Researcher: The target is a DUF2867 domain-containing protein from Actinomycetes, and the binder is an 83-residue minibinder. The target sequence is: MEEEPMTIRSHSVADLPGTIREMPVPTTPLLARALPHVSWSDAFAVAVPAGQQVHEAQVWADAIFRESPPGWVRVLFAVREVIVRAVGIEPGHPTVFDTVERRHDEVLLGTDQRHLGFRASVLVEPGRVVVTTVVEVHNRRGSIYSAVVRRLHPMVVRSMLARAAQKMAVRA
The starting binder sequence is: LLPLLLPMMIFLLKMVRYIEEMQERYERNREEGGEGEEEEEEEIPRAAQFAFYMAEFIMELISEISDEEFDELIRELERFLRR

Predicted complex (target, then binder):
Amino acid sequence: MEEEPMTIRSHSVADLPGTIREMPVPTTPLLARALPHVSWSDAFAVAVPAGQQVHEAQVWADAIFRESPPGWVRVLFAVREVIVRAVGIEPGHPTVFDTVERRHDEVLLGTDQRHLGFRASVLVEPGRVVVTTVVEVHNRRGSIYSAVVRRLHPMVVRSMLARAAQKMAVRA
Amino acid sequence: LLPLLLPMMIFLLKMVRYIEEMQERYERNREEGGEGEEEEEEEIPRAAQFAFYMAEFIMELISEISDEEFDELIRELERFLRR
């Protein structure tokens, strides 16, 4: 009566490793504090093998969000630099995702810009890794940017998550 | 700055629409017969990344114009786009 042994049955709803699904934004303490006013959010999960040994969320965040720029990106930056100098504009702020808050199984990254605030959460759960994006739009100019980014965002995030999962699978 | 920004924004919006159409075709083809090849799978994220960088650059330029110039830009853009 007082104590019943818990028989834990793992009935995994297992996707094949590497499968990516959109999911409801998870409820975590870090996400609850991510931004004061959320304009939009979404979440994507990639299934990872049960034997996956990387459990620290920061390692996953680095794999997902740190990319070496390809050569064509360098050409784009050169063109951008020429135009910026021609019109006398101050250099823009780089899009840098600094770690805002860290736990073992979840990290929150983000940046704050004049027109919008951005946060990304990387949550490591048994059998999957979840990336959550949260955006706060500050003004009309930010609304324009956000409208474009919101349409591109799923394709970019899915690609980054798929690549990170493949990269982590190769590491033994 | 307005004569530069309007064509850039129009081009960006057309690119975004084209990329969305490619993604929809790719997913539809995959469901029907698996013809979505790995080459298309790589091109879509690359195009989306390029559009994302262009959007960031446009946002940098939009930050430098006045509210009046921004309002005019939006009016010109809306006239170009059908609702």
How does this design sit on the target?

Modeller: Three binder helices lie against a largely helical face of the target, and helix 2 does most of the work. Its Phe50 and Tyr53 sit by target Trp72, Phe57 lies near Arg80, Ile83 and Val84, and Phe52 meets Val149. Further along, Glu60 pairs with Arg80, while Ile62, Ile65 and Ser66 hydrogen-bond to Arg141 through their backbones. Helix 1 lays Leu12, Val16 and Ile19 along target Val148, Leu152 and Met155. Helix 3 brings Asp67 and Asp71 to Arg141 and Arg140, with Phe70 between them. All of this is computed, not measured: a structure prediction model supplies the poses, and each effect comes from comparing its interface scores. Whether any of these designs really binds is unknown.

Researcher: Trial 1 is Y53Q/M59L, both on helix 2. Tyr53 lies against target Trp72, Val73 and Phe77, and Met59 against His115, Arg141 and Tyr145. What happens?

Modeller: The double variant outperforms the starting design in silico and becomes the template. Gln53 only grazes Val73, Leu76 and Arg80, while Leu59 keeps His115 and Tyr145. Leucine preserves the nonpolar character at 59, which probably helps it fit, but the contacts don't explain the gain, and the two substitutions aren't separated.

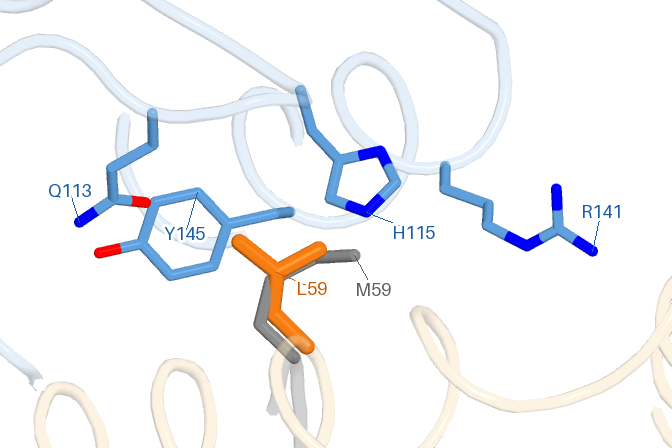
M59L, with the old side chain in gray, the new one in orange and target residues Gln113, His115, Arg141 and Tyr145 in blue. Here and below, any dashes link polar atoms that lie close in one sampled model; the description keeps to bonds found in a majority of the models.

Researcher: Trial 2 pairs L12F on helix 1 with D67E on helix 3. Leu12 rests on target Val148, and Asp67 forms a salt bridge with Arg141. Does either site accept a larger side chain?

Modeller: Together they rank far lower than the template, which stays. The model no longer settles on a trustworthy placement, so there are no new contacts to read. Glutamate keeps the negative charge, so the added size at one or both sites is the likelier problem, though nothing here says which.

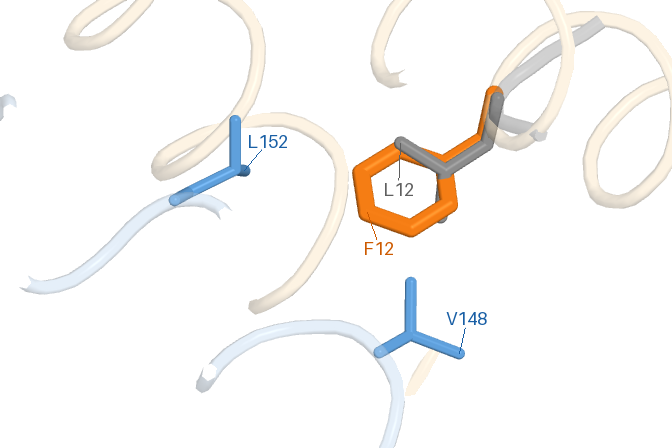
L12F beside target residues Val148 and Leu152.

Researcher: Trial 3 is E20I/A51T. Glu20, on helix 1, forms a salt bridge with target Arg151, and Ala51, on helix 2, touches Leu152.

Modeller: Predicted affinity hardly moves, and the template is kept. Ile20 still lies against Arg151, but without the charge pairing, and Thr51 still meets Leu152. Nearby, Met9 picks up Ile144 and Val16 picks up Val148, while Ile74 lets go of Ile144. Nonpolar contact may be making up for the lost salt bridge.

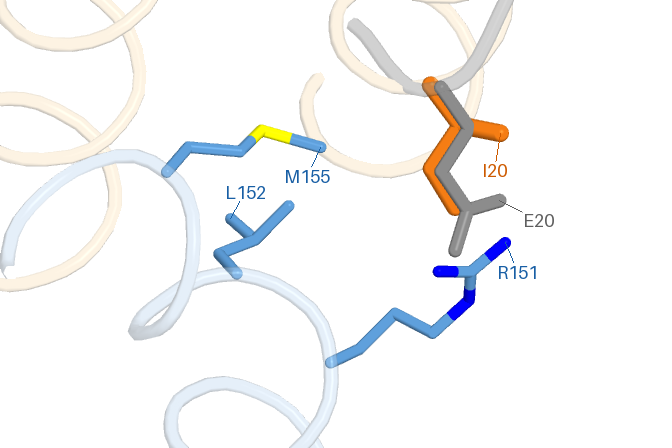
E20I beside target residues Arg151, Leu152 and Met155.

Researcher: Trial 4 makes four substitutions on helix 2: P45S/F50W/F52M/E60I. Pro45 touches target Ser159, Phe50 touches Leu76, and Phe52 touches Val149. Glu60 has a salt bridge with Arg80, and its side chain hydrogen-bonds to the backbone of Gly92. Is giving up that charge costly?

Modeller: Not in this combination: the variant is a better predicted binder and becomes the new template. Trp50 covers both Trp72 and Leu76. Met52 reaches Val149, Leu152, His153 and Val156, and Ile60 lies against Arg80, Val84, Ile89 and His93. Ser45 makes only slight contact. The broader nonpolar contact plausibly helps, but four substitutions share the credit.

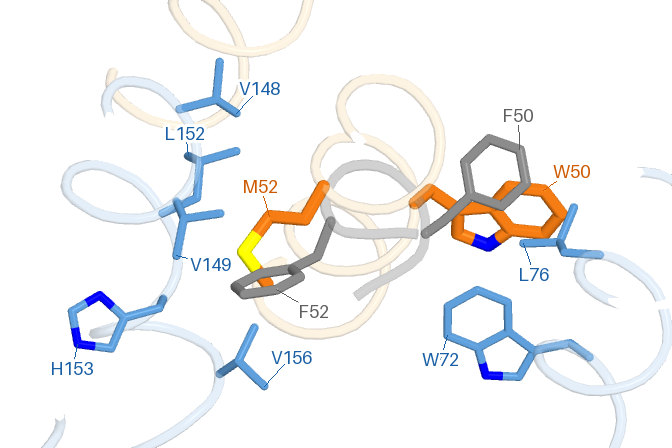
F52M and F50W beside target residues Trp72, Leu76, Val148, Val149, Leu152, His153 and Val156.

Researcher: Trial 5 is V16Q/A55Y. Val16, on helix 1, meets target Arg151 and Leu152, and Ala55, on helix 2, meets Tyr145 and Val148. Tyrosine offers much more surface.

Modeller: It does make more contacts, yet the pair is predicted to destabilize the complex severely, and the template stands. Tyr55 touches Tyr145, Val148, Val149 and Leu152, and the Gln16 side chain hydrogen-bonds to the backbone of Val148. Meanwhile Met9 loses Ile144 and Ile44 loses Met155. Perhaps the bulk at 55 disturbs the neighbouring packing, but the polar residue at 16 could equally be at fault.

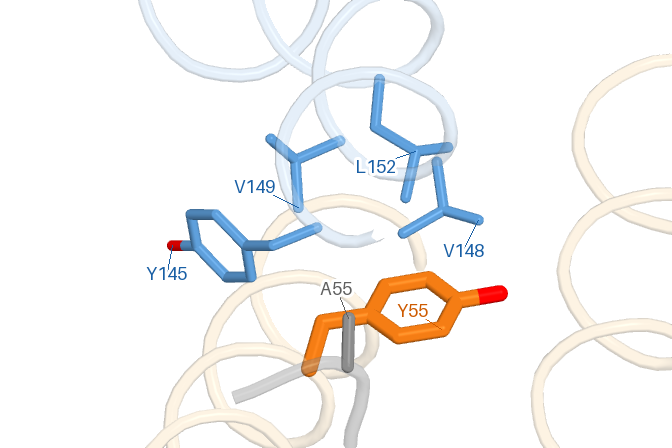
A55Y beside target residues Tyr145, Val148, Val149 and Leu152.

Researcher: Trial 6 is R46G/W50F, again on helix 2. Arg46 has no lasting contact with the target in the template, while Trp50 covers Trp72 and Leu76.

Modeller: The variant ranks level with the template, which is retained. Phe50 holds the same two target residues, and Gly46 just brushes Trp72. Either aromatic ring probably suits this nonpolar spot.

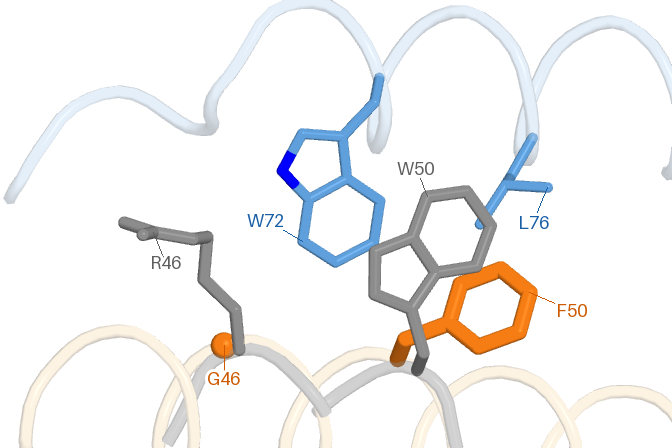
W50F and R46G beside target residues Trp72 and Leu76.

Researcher: Trial 7 is I60Q/I62S/S63T/F70D. Ile60 rests on target Arg80, Val84, Ile89 and His93. Ile62 touches Arg141 and hydrogen-bonds to it through its backbone, Ser63 hydrogen-bonds to His115, and Phe70, on helix 3, covers Arg140, Arg141 and Ile144. Could polar groups do these jobs?

Modeller: In this set they do badly: the variant is a far poorer predicted binder, and the template remains. Gln60 hydrogen-bonds to Arg80 and to the backbone of Glu90, and Asp70 gains a salt bridge with Arg141. Ser62 and Thr63, however, make only faint contact, and the backbone hydrogen bonds from Ile65 and Ser66 to Arg141 disappear. The new polar bonds probably don't repay the lost nonpolar contact, though the four effects can't be split.

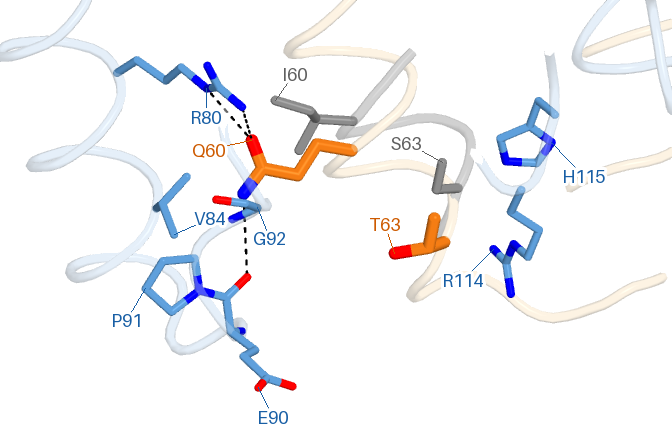
I60Q and S63T beside target residues Arg80, Val84, Glu90, Pro91, Gly92, Arg114 and His115.

Researcher: Trial 8 is E42A/I44L/F57Y/D71E. Glu42 forms a salt bridge with target Arg163, Ile44 touches Met155, Phe57 touches Arg80 and Ile83, and Asp71, on helix 3, forms a salt bridge with Arg140.

Modeller: Predicted affinity stays about where it was, so the template doesn't change. Ala42 has no steady partner, but Leu44 keeps Met155 and Glu71 keeps its salt bridge. The Tyr57 side chain adds a hydrogen bond to the backbone of Leu76 while still touching Arg80 and Ile83. Three of the four substitutions keep the chemistry close to the original, which may be why so little changes.

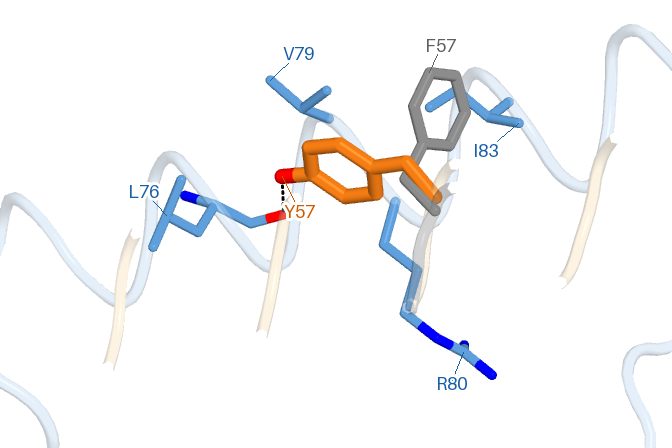
F57Y beside target residues Leu76, Val79, Arg80 and Ile83.

Researcher: Trial 9 is S45R/E56G/I65L/D67S. Ser45 barely meets target Met155, Val156 and Ser159. Glu56 has a salt bridge with Arg80 and touches Tyr145, Ile65 gives a backbone hydrogen bond to Arg141, and Asp67 has a salt bridge with that same arginine.

Modeller: The combination falls far below the template, which is kept. No dependable pose emerges, so the new side chains can't be assigned contacts. Removing two negative charges that face arginines is a plausible cause, but Arg45 and Leu65 may contribute too.

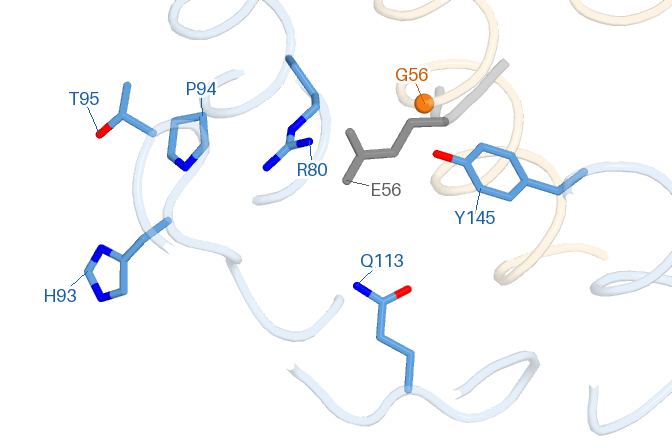
E56G beside target residues Arg80, His93, Pro94, Thr95, Gln113 and Tyr145.

Researcher: Trial 10 is Q49D/A55V/I60M/E64R, all on helix 2. Gln49 touches target Val156, Ala55 touches Tyr145 and Val148, Ile60 lies across Arg80, Val84, Ile89 and His93, and Glu64 touches Ile89.

Modeller: This one underperforms the template in silico by a wide margin, and the template stays in place. Again the model gives no pose worth reading. A charged Asp49 beside nonpolar Val156 is one plausible cost, but any of the four could be responsible.

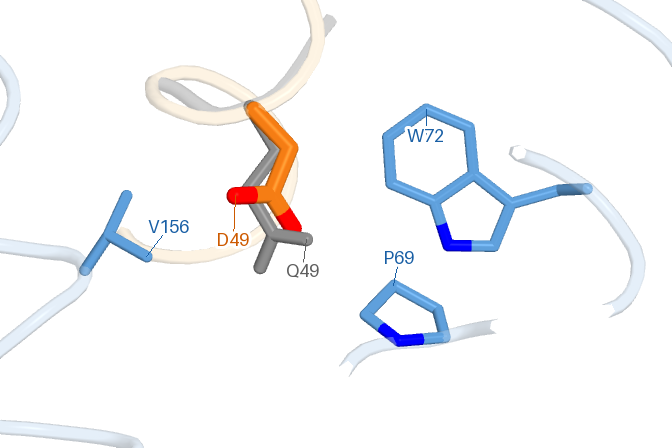
Q49D, with the variant laid onto the earlier design's pose, beside target residues Pro69, Trp72 and Val156.

Researcher: Trial 11 is Q49Y/Q53S. Gln49 touches target Val156, and Gln53 has no steady contact. Does an aromatic at 49 find more to hold?

Modeller: It finds more, but the variant merely matches the template, which carries on. Tyr49 reaches Trp72, Val73, Leu76 and Val156, and Ser53 touches Leu76. The contacts don't explain why this extra coverage earns nothing in the prediction.

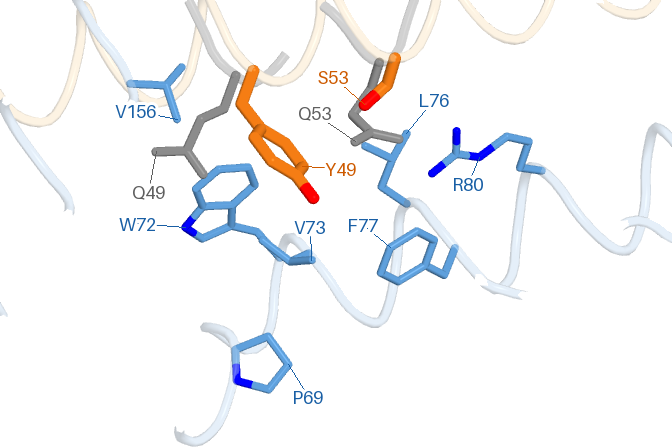
Q49Y and Q53S beside target residues Pro69, Trp72, Val73, Leu76, Phe77, Arg80 and Val156.

Researcher: Trial 12 is E42D/D67N. Glu42 has its salt bridge with target Arg163, and Asp67 has its own with Arg141.

Modeller: No real shift in predicted affinity, and the template is unchanged. Asp42, with its shorter side chain, only skims Ser159 and Arg163. Asn67 gives up the charge but still hydrogen-bonds to Arg141. That remaining polar link may be enough at 67.

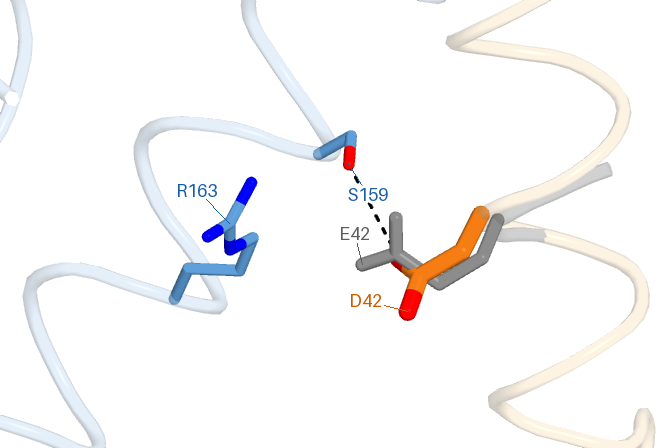
E42D beside target residues Ser159 and Arg163.

Researcher: Trial 13 is F57L/E64A. Phe57 lies on target Arg80 and Ile83, and Glu64 touches Ile89.

Modeller: The variant scores on a par with the template, which is carried forward as it was. Leu57 keeps Arg80 but loses Ile83, and Ala64 still touches Ile89. Position 57 seems to need a nonpolar surface more than a particular ring.

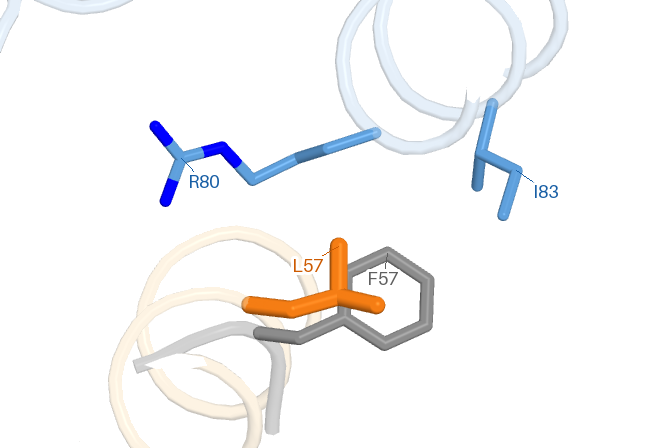
F57L beside target residues Arg80 and Ile83.

Researcher: Trial 14 is E20T/S45R/M52S/I62M. Glu20 and Ser45 make only slight contact, Glu20 with target Arg151 and Met155, Ser45 with Met155, Val156 and Ser159. Met52 covers Val149, Leu152, His153 and Val156, and Ile62 touches Arg141 and hydrogen-bonds to it through its backbone.

Modeller: The set is predicted to destabilize the complex strongly, and the template holds. The binder shifts on the target. Ser52 scarcely meets Leu152, Thr20 and Arg45 make little contact, and Ala55 loses both Tyr145 and Val148. Met62 keeps its backbone hydrogen bond. Swapping Met52 for a small polar residue probably matters, but it isn't tested alone.

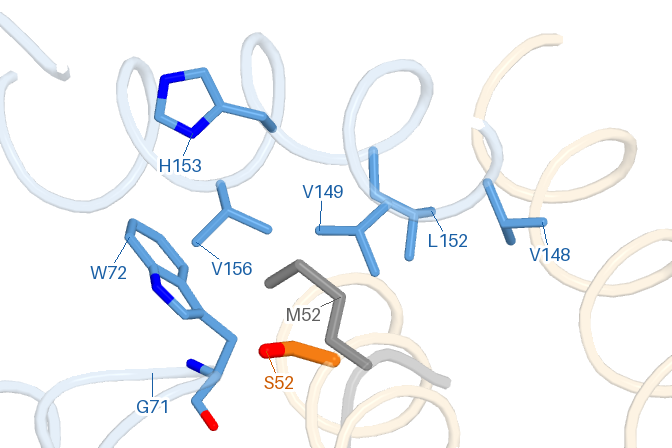
M52S beside target residues Gly71, Trp72, Val148, Val149, Leu152, His153 and Val156.

Researcher: Trial 15 is W50F/E56K/I65Q/F70Q. Trp50 covers target Trp72 and Leu76, and Glu56 pairs with Arg80 and touches Tyr145. Ile65 supplies a backbone hydrogen bond to Arg141, and Phe70 lies on Arg140, Arg141 and Ile144.

Modeller: It ranks far lower than the template, which is retained, and the model offers no reliable pose. Lys56 puts a positive charge where Glu56 had faced Arg80, so repulsion is a reasonable suspicion. Losing the aromatic at 70 may add to it.

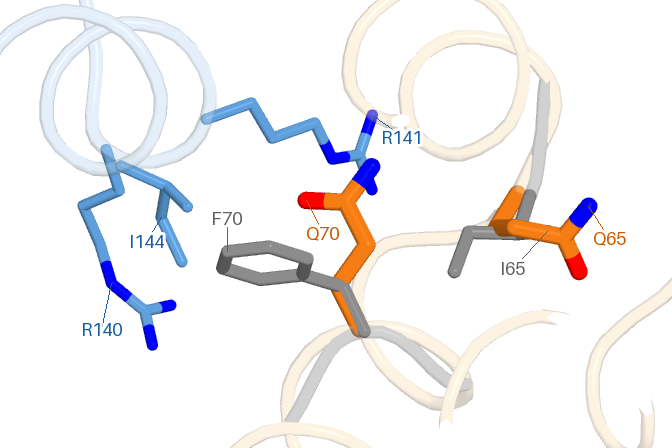
F70Q and I65Q, with the variant laid onto the earlier design's pose, beside target residues Arg140, Arg141 and Ile144.

Researcher: Trial 16 is E41R/W50F. Glu41 only grazes target Arg158 and Ser159, and Trp50 still covers Trp72 and Leu76.

Modeller: Predicted affinity rises, and this variant becomes the template. Phe50 holds the same pair, while Arg41 lightly touches Ser159, Ala162 and Gln166. The contacts don't account for the gain. W50F changes little beside R46G in trial 6, which hints at a role for Arg41 without isolating it.

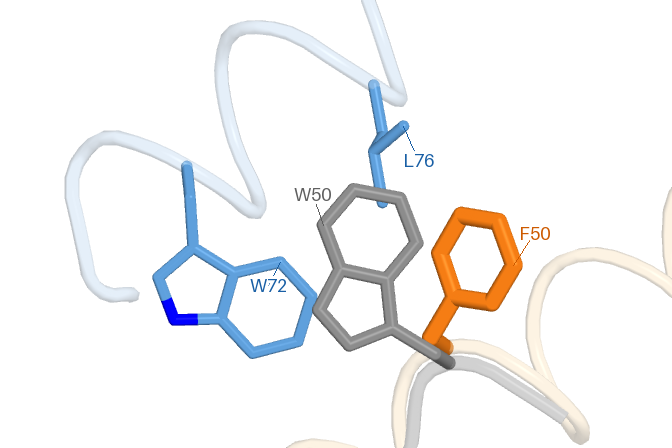
W50F beside target residues Trp72 and Leu76.

Researcher: Trial 17 is E38H/R41V/M52A/D67M. Glu38 hydrogen-bonds to target Gln166, and Arg41 makes its light contacts with Ser159, Ala162 and Gln166. Met52 covers Val149, Leu152, His153 and Val156, and Asp67 pairs with Arg141.

Modeller: The variant is a far poorer predicted binder than the template, and no credible pose comes out. Shrinking Met52 and removing the charge of Asp67 are both plausible causes, but the four substitutions can't be told apart.

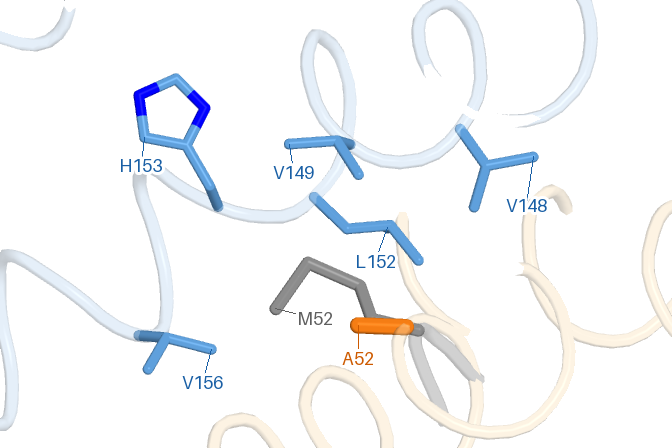
M52A, with the variant laid onto the earlier design's pose, beside target residues Val148, Val149, Leu152, His153 and Val156.

Researcher: Which design finishes best, and what does it keep?

Modeller: The variant from trial 16 does, and it ranks far higher than the starting design. It carries E41R, P45S, F52M, Y53Q, M59L and E60I; position 50 is back to phenylalanine.
The final binder sequence is: LLPLLLPMMIFLLKMVRYIEEMQERYERNREEGGEGEEEEREEISRAAQFAMQMAEFILILISEISDEEFDELIRELERFLRR

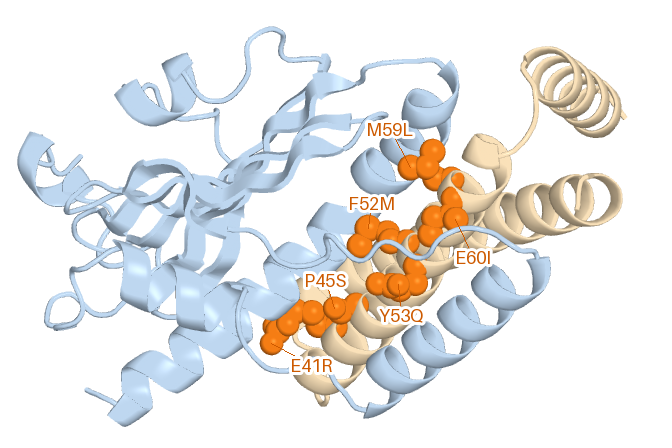
The whole final complex, with the target in pale blue, the binder in pale orange and the side chains that differ from the start as orange spheres.

Researcher: So what does this target want from a binder?

Modeller: The predictions favor a nonpolar strip along helix 2, backed by negative charges facing the target's arginines. Position 50 wants an aromatic over Trp72 and Leu76, and phenylalanine or tryptophan serves. Position 52 favors methionine, which spans Val149, Leu152, His153 and Val156; the sets containing serine or alanine there fall far behind. Position 57 accepts phenylalanine, tyrosine or leucine near Arg80. Isoleucine at 60 belongs to an improved set, whereas glutamine and methionine appear only in sets that do much worse. Alanine at 55 is the safe choice by Tyr145 and Val148, since both sets with a larger residue fail in the predictions.

Researcher: And the charges?

Modeller: They aren't equally important. Glu56 facing Arg80 looks worth keeping, because the sets with glycine or lysine there rank far lower. At 67, aspartate or asparagine can partner Arg141, while the sets with glutamate, serine or methionine do poorly. Glu42 tolerates aspartate or alanine, and Glu20 tolerates isoleucine, at least in the pairings tried. On helix 3, Phe70 over Arg140, Arg141 and Ile144 is best left aromatic, as both polar replacements sit in failing sets. The things to avoid are polar residues in the nonpolar strip, extra bulk at 55 and positive charge at 56. Most of these lessons come from substitutions made together, so each would need testing alone before anyone leans on it.